The target was an ArsR family transcriptional regulator from Deinococcus.

Target sequence: MSPHEQQYARRTARGTLLAHLYRLQDNGLCDPATPRTATRLMLEGLGASGMMPPPDLALNSLRWLEGAGYVTVEWGLDDHTIYESVTLTQKGIDLYESRDARTREPGLLLQPRR

Starting nanobody, numbered sequentially along the chain like the target: QVQLVESGGGLVQAGGSLRLSCAASGSISSILVMGWYRQAPGKQRDFLAVININGNTYYADSVKGRFTISRDNAKNTAYLQMNSLKVEDTAVYYCAAGVGKSDFDIYWGQGTQVTVSS

Here is the predicted structure of the unmutated complex.
């Protein structure tokens, strides 16, 4: 895979995770008042249905999103190998809802909402 | 566009069983995941169980061994078999489903009351 193809795949995976988390949180499944284990289990269910990036890419995308300040991750005992929950920060919510997300954040690629 | 309707709730004595159903209708492409949640008055909503399109299941520790989730893909319906019910299982039970193909939306039912008496 060329460097450009690798970068596109990373950007796409980051955007895919942001969109999934937004939909889960907007529906009350991924916020401070919701049981945090539900987020992991719902994402695992989506993964088994083919809606997630490959597991290593998905995990690295969560790390990137956390480092950029778009999510807060509750990691398990294996230090960033297994997560228990993921919650969007206000910065993550604002990015997803913005009309110019591609310009504001070139590190990810959001698909247009239908 | 998609509606979820829960049924099967009611009053049951402790130690008893209930079977909840969640029927999806409307413009259904693919039901990727279906899950059950509950909420008692003044409490946070609790996750209970989820089942994906391939039949894989995941359970909250609080109900593992007592509750069983299943689905009938032909009927677009999920079930929650609840055994060995306790007074603390009293709550409104909600179904949720993720529906789509290249993207998905989450739909919720209106809930069904389960009351467990001692």
């Amino acid at each position: 895979m060329s460097p450009h193809e690798q970068q596109y795949a990373r950007r796409t995976a980051r955007g895919t995770l942001l969109a999934h988390l937004y939909r889960l949180q907007d529906n009350g499944l991924c916020d401070p008042a919701t049981p945090r284990t539900a987020t992991r289990l719902m994402l695992e269910g989506l993964g088994a249905s083919g809606m997630m990036p490959p597991p290593d890419l998905a995990l690295n995308s969560l790390r990137w999103l956390e480092g950029a300040g778009y999510v807060t991750v509750e990691w398990g005992l294996d230090d960033h190998t297994i997560y228990e929950s993921v919650t969007l920060t206000q910065k993550g919510i604002d990015l997803y809802e913005s009309r110019d997300a591609r310009t504001r954040e070139p590190g990810l690629l959001l698909q247009p909402r239908r | 566009q998609v509606q979820l309707v829960e049924s099967g709730g009611g009053l049951v004595q402790a130690g008893g069983s209930l079977r909840l159903s969640c029927a999806a209708s409307g413009s259904i492409s693919s039901i990727l995941v279906m899950g059950w949640y509950r909420q008692a008055p003044g409490k946070q909503r609790d996750f209970l169980a989820v089942i994906n399109i391939n039949g894989n299941t995941y359970y909250a520790d609080s109900v593992k061994g007592r509750f069983t989730i299943s689905r009938d893909n032909a009927k677009n319906t999920a079930y929650l078999q609840m055994n060995s019910l306790k007074v603390e299982d009293t709550a409104v039970y909600y179904c949720a489903a993720g529906v789509g193909k290249s993207d998905f939306d989450i739909y919720w039912g209106q809930g069904t009351q389960v009351t467990v008496s001692s």

All the structures and binding effects here were computed, not measured, and could be mistaken.

## Candidate 1

We began with Y58D in the binder's CDR2, which was predicted to be advantageous. The tyrosine had only grazed target L41, whereas the aspartate made a hydrogen bond to target T37, so a short polar group seemed more useful here. Binder I106 also gained contact with target L24. This became the current lead.

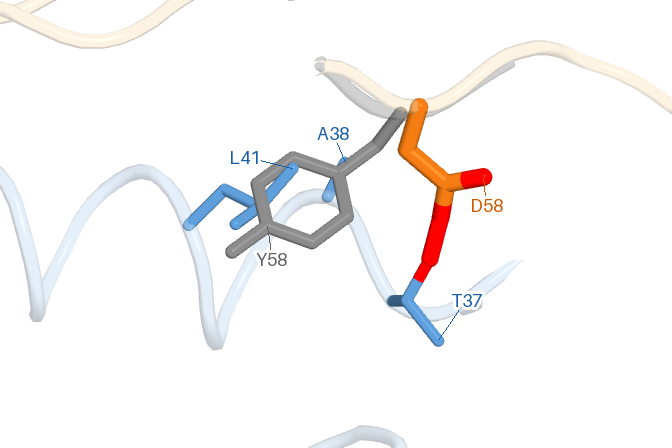
Y58D near target T37, A38 and L41, with the old side chain gray, the new one orange and the target's residues blue. Only one of the repeated predictions is pictured each time, with dashes for its possible hydrogen bonds; the text follows the consensus of the predictions, so the two can differ.

## Candidate 2

With L32Y+V50K, predicted affinity fell sharply. Binder L32, in CDR1, had rested against target L46 and M51, and V50, in CDR2, against target A38, L41 and M42. The variant could not be placed reliably on the target. Burying a charge or crowding in a ring could each have spoiled these greasy patches. We kept the current lead.

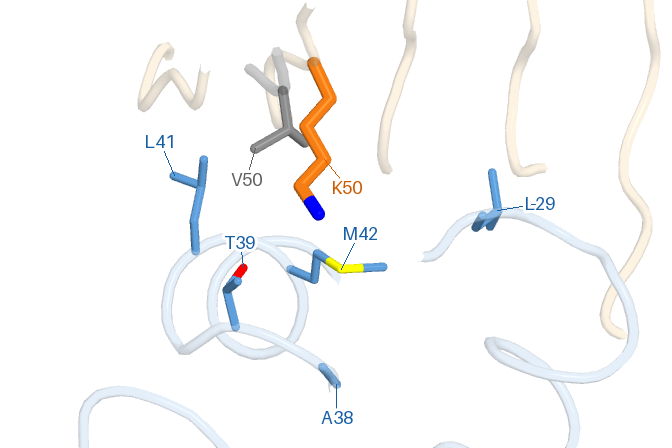
V50K amid target L29, A38, T39, L41 and M42.

## Candidate 3

I53T+F104W was predicted to be damaging, and we dropped it. In CDR3, the tryptophan kept the phenylalanine's contacts with target H20, R23, L24, L46 and M51, adding hydrogen bonds to H20 and, through backbone, R23. CDR2 position 53 still only skimmed the target. Elsewhere, binder V50 lost target M42, and binder W108 lost its hydrogen bond to target N27. Those losses may have outweighed the local gains.

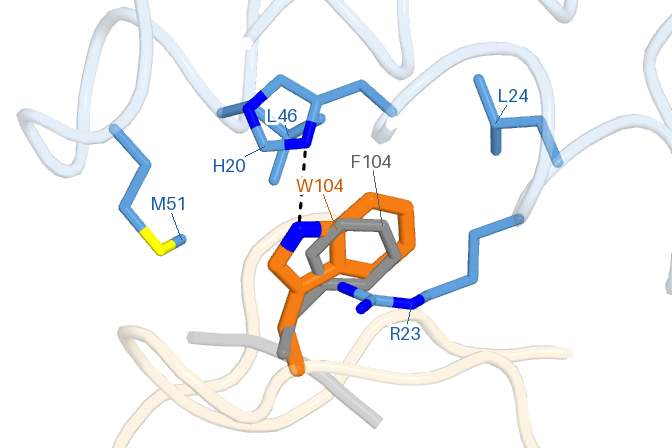
F104W among target H20, R23, L24, L46 and M51.

## Candidate 4

The CDR2 swap N52Y brought a steep fall in predicted affinity. The asparagine had hydrogen-bonded to target E44 and the backbone of target L41. With tyrosine, no dependable model of the complex emerged, probably because a large ring could not reproduce that close polar fit. The current lead stayed.

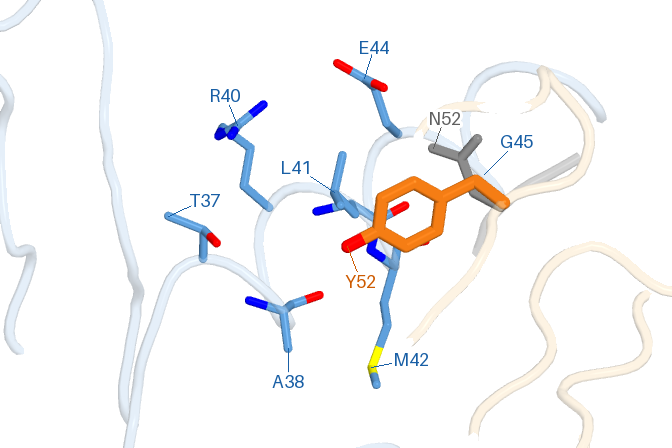
N52Y, laid onto the earlier design's pose, near target L41, M42, E44 and G45.

## Candidate 5

Predicted affinity fell for N54Q+I106L, so neither swap was kept. In CDR3, leucine met the same target residues as isoleucine: L24, N27 and L29. In CDR2, the longer glutamine reached target A48, but binder N52 and N56 both lost their hydrogen bonds to target E44. That looked like a poor trade, although we could not separate the swaps.

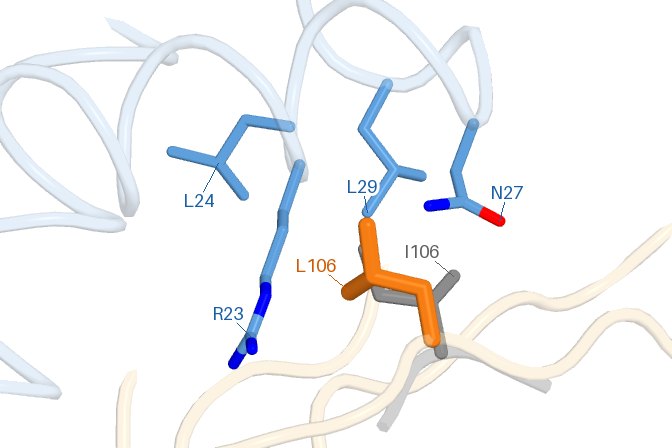
I106L beside target R23, L24, N27 and L29.

## Candidate 6

S102D+I106V, both in CDR3, was predicted to be advantageous. Position 102 only brushed target M51 before and after, while the smaller valine kept target N27 and L29 but gave up L24. Farther away, binder D58 gained a salt bridge to target R36, which may have helped. Yet like charges also drew together, binder D58 with target E84 and binder K64 with target R36, and binder F104 and W108 lost some packing. The contacts offered no clean explanation. Both swaps entered the current lead.

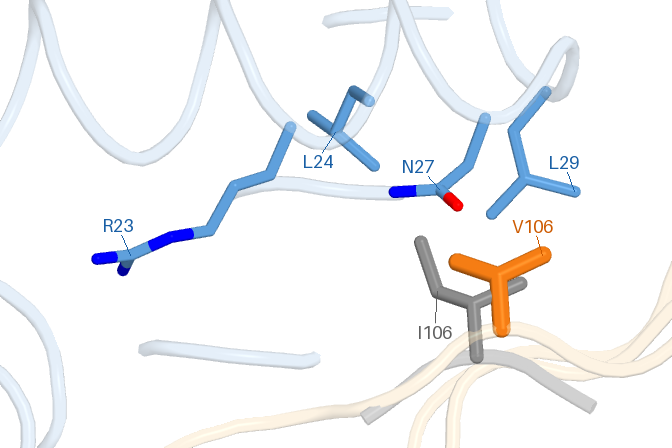
I106V beside target R23, L24, N27 and L29.

## Candidate 7

The CDR3 pair A96V+K101S was predicted to be severely damaging and was discarded. Valine pressed against target L29, which alanine had hardly reached, and serine lost the lysine's faint touch on target S49. Meanwhile, binder Y37 lost its hydrogen bond to the L29 backbone, binder D58 its salt bridge, and binder L32 its contact with target M51. Despite some new contacts, the added bulk may have unseated the binder.

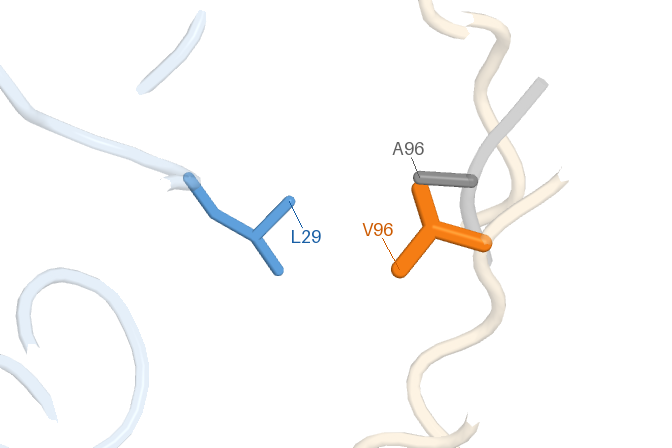
A96V next to target L29.

## Candidate 8

For N56S+G100P, predicted affinity dropped a long way. In CDR2, serine failed to keep the asparagine's hydrogen bond to target E44, probably being too short. The CDR3 proline stayed at the fringe of target M51, like the glycine, but could have constrained the loop. The bridge from binder D58 to target R36 also disappeared. We kept the current lead.

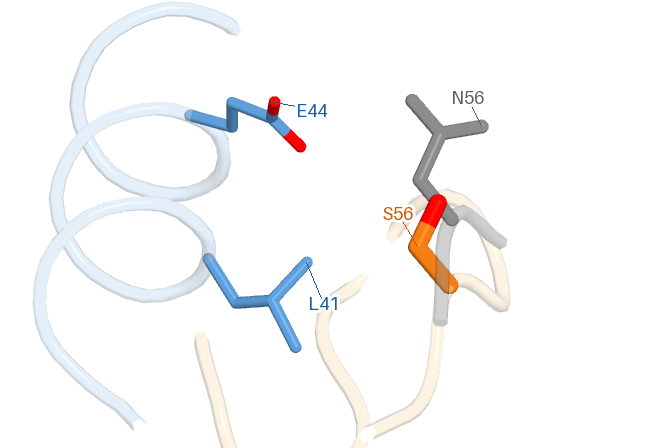
N56S near target L41 and E44.

## Candidate 9

N56V+D103N was predicted to be very damaging. At binder position 56, valine exchanged the hydrogen bond to target E44 for contact with target L41. In CDR3, neutralizing D103 removed its salt bridges to target R23 and R113, and binder D58 lost target R36 as well. Nonpolar contact apparently could not replace these polar links, and the current lead stood.

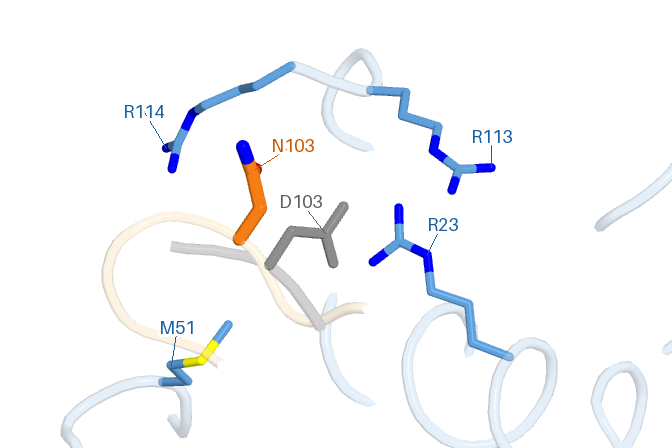
D103N with target R23, M51, R113 and R114.

## Candidate 10

Predicted affinity plunged with I53W in CDR2. The isoleucine had sat lightly over target G45 and A48, but the tryptophan variant found no convincing placement. Such small residues leave the helix backbone exposed, perhaps with no hollow for a double ring. We set this swap aside.

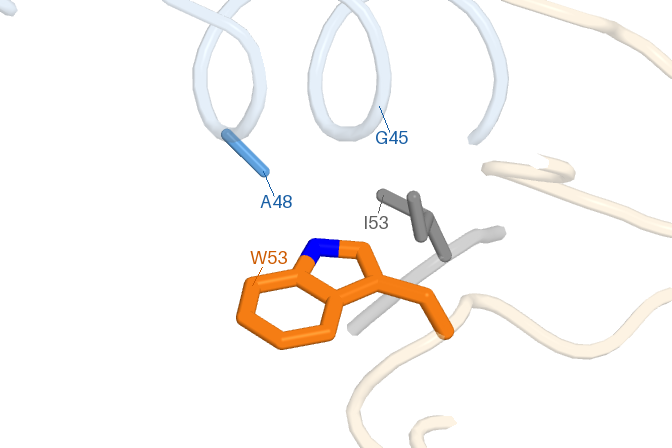
I53W by target G45 and A48.

## Candidate 11

With G98I+F104W in CDR3, predicted affinity rose greatly. Glycine had made no lasting contact, whereas isoleucine nestled against target L29 and M42, plausibly filling a hydrophobic gap. The tryptophan kept target R23, L24 and L46, added H20 and M51, and made the hydrogen bonds seen in candidate 3. Binder K101 also gained a backbone hydrogen bond with target S49. This became the current lead, and since F104W had appeared in a losing pair, suspicion fell on I98 as the main contributor.

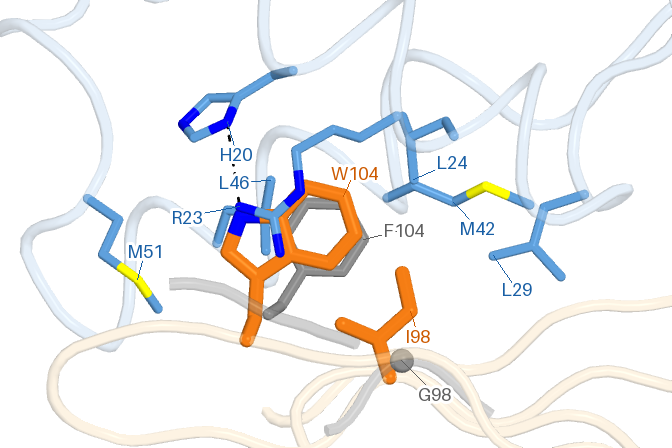
G98I and F104W with target H20, R23, L24, L29, M42, L46 and M51.

## Candidate 12

The double reversion D58Y+W104F was predicted to be tolerated. Binder Y58 leaned on target A38 in place of the salt bridge to R36. Binder F104 lost the hydrogen bond to target H20 but kept the tryptophan's other contacts, and binder D103 gained a bridge to target R114. With I98 present, either ring seemed sufficient. Without a gain, the current lead stayed.

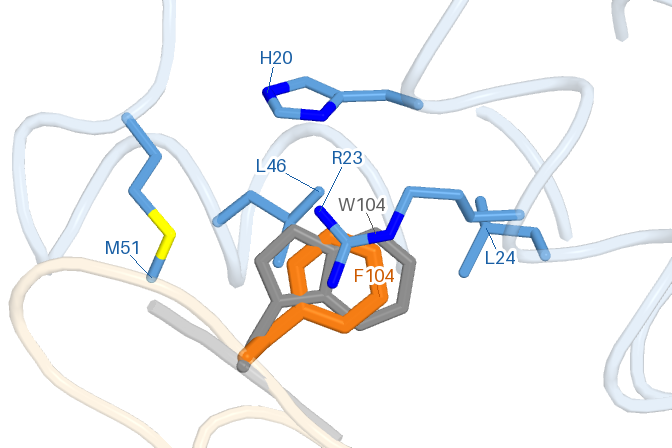
W104F among target H20, R23, L24, L46 and M51.

## Candidate 13

D58Y alone left predicted affinity about level, and we kept the aspartate. The tyrosine replaced the salt bridge with a hydrogen bond to target R36 and lay against target A38 and E84. Aspartate's early advantage therefore seemed to depend on context. Because this variant differed from candidate 12 only at binder position 104, it also pointed toward I98 as the source of the large gain.

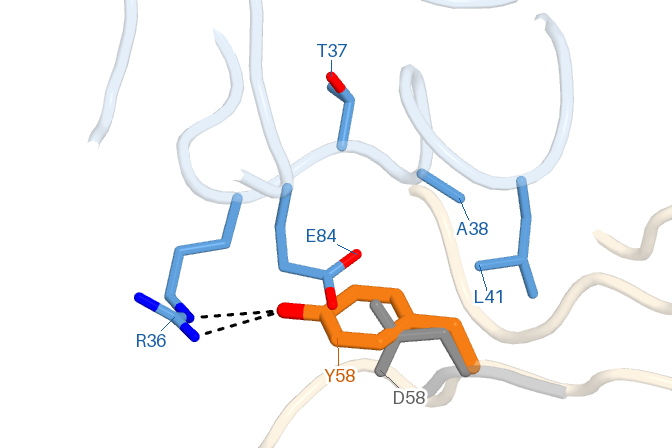
D58Y near target R36, T37, A38, L41 and E84.

## Candidate 14

V33L+K101N was predicted to be tolerated but was not adopted. In CDR1, leucine kept the valine's contact with target M42 and extended to L41. In CDR3, the asparagine drifted off the target, losing the backbone hydrogen bond with S49. The effects may have canceled, or both may have been small.

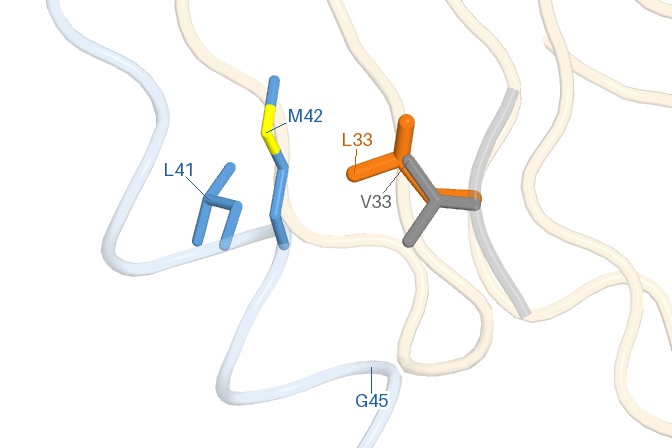
V33L beside target L41, M42 and G45.

## Candidate 15

Predicted affinity hardly moved with Y59R+D105S. Binder Y59, in CDR2, had been only just within reach of target R36, and D105, in CDR3, of target R23. Neither replacement held a contact, suggesting there was little to lose at these edges. The current lead remained.

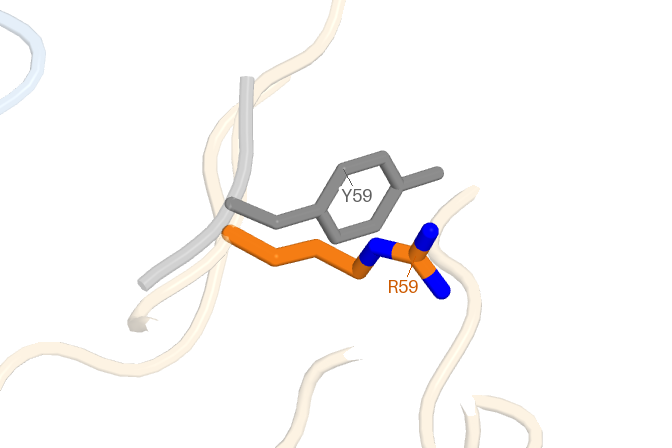
Y59R, with no target residue close enough to be drawn.

## Candidate 16

I53Y+D103S lowered predicted affinity, and we left it behind. The tyrosine settled more fully onto target G45 and A48, but nearby binder N52 lost its hydrogen bond to the backbone of target L41. The serine gave up the salt bridge to target R23, though binder D105 took it over. Either a displaced CDR2 or an imperfect substitute bridge could have explained the fall.

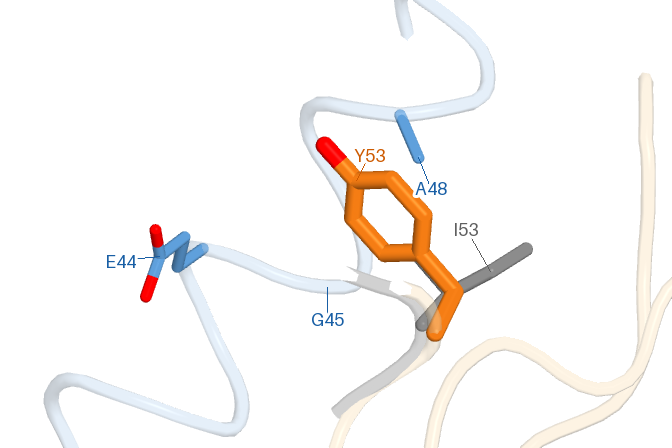
I53Y near target E44, G45 and A48.

## Candidate 17

N54S in CDR2 was predicted to be tolerated. The asparagine had only glanced off target E44 and A48, so the serine probably sacrificed little by losing touch. The current lead was unchanged.

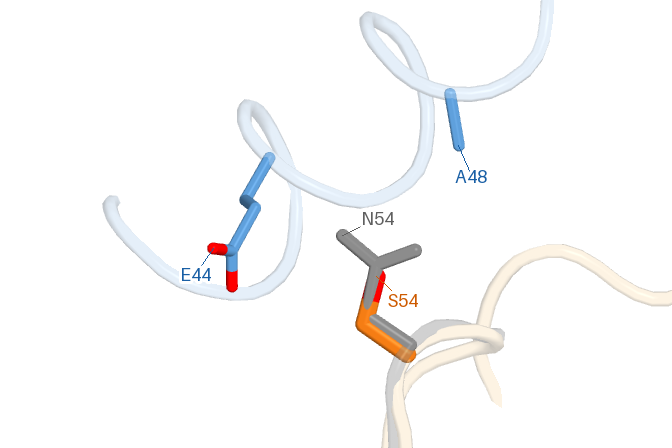
N54S near target E44 and A48.

## What the predictions favored

The best design was candidate 11, carrying Y58D+G98I+S102D+F104W+I106V. Its complex was modeled with confidence, and its predicted affinity was far above the starting nanobody's.

Final sequence: QVQLVESGGGLVQAGGSLRLSCAASGSISSILVMGWYRQAPGKQRDFLAVININGNTDYADSVKGRFTISRDNAKNTAYLQMNSLKVEDTAVYYCAAIVGKDDWDVYWGQGTQVTVSS

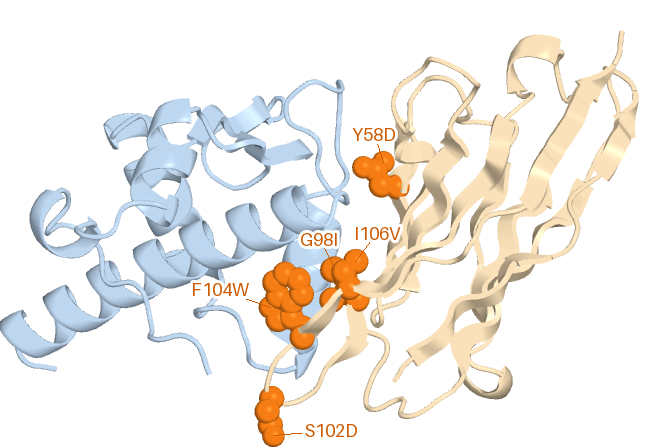
The whole final complex, with the target pale blue, the binder pale orange and the side chains that differ from the start as orange spheres.

The predictions favored a well-filled hydrophobic core. That meant isoleucine at binder position 98 against target L29 and M42, and an aromatic ring, tryptophan or phenylalanine, at 104 among target H20, R23, L24, L46 and M51. Binder L32, V33 and V50 supplied compact nonpolar side chains along the target surface from A38 to S49, while V106 and framework Y37 and W108 surrounded target L29.

Around that core, they favored asparagines at binder positions 52 and 56 for hydrogen bonds to target E44, and an acid at 103 for target R23, although 56 and 103 were changed only in pairs. Binder position 58 eventually accepted aspartate or tyrosine near target R36, and there was some freedom at 33, 54, 59 and 105.

The clearest things to avoid were tyrosine at binder position 52 and tryptophan at 53. Paired swaps also cautioned against a charge at 50, a ring at 32 and extra bulk at 96. On the whole, the predictions favored added nonpolar contact where it left the surrounding hydrogen bonds intact.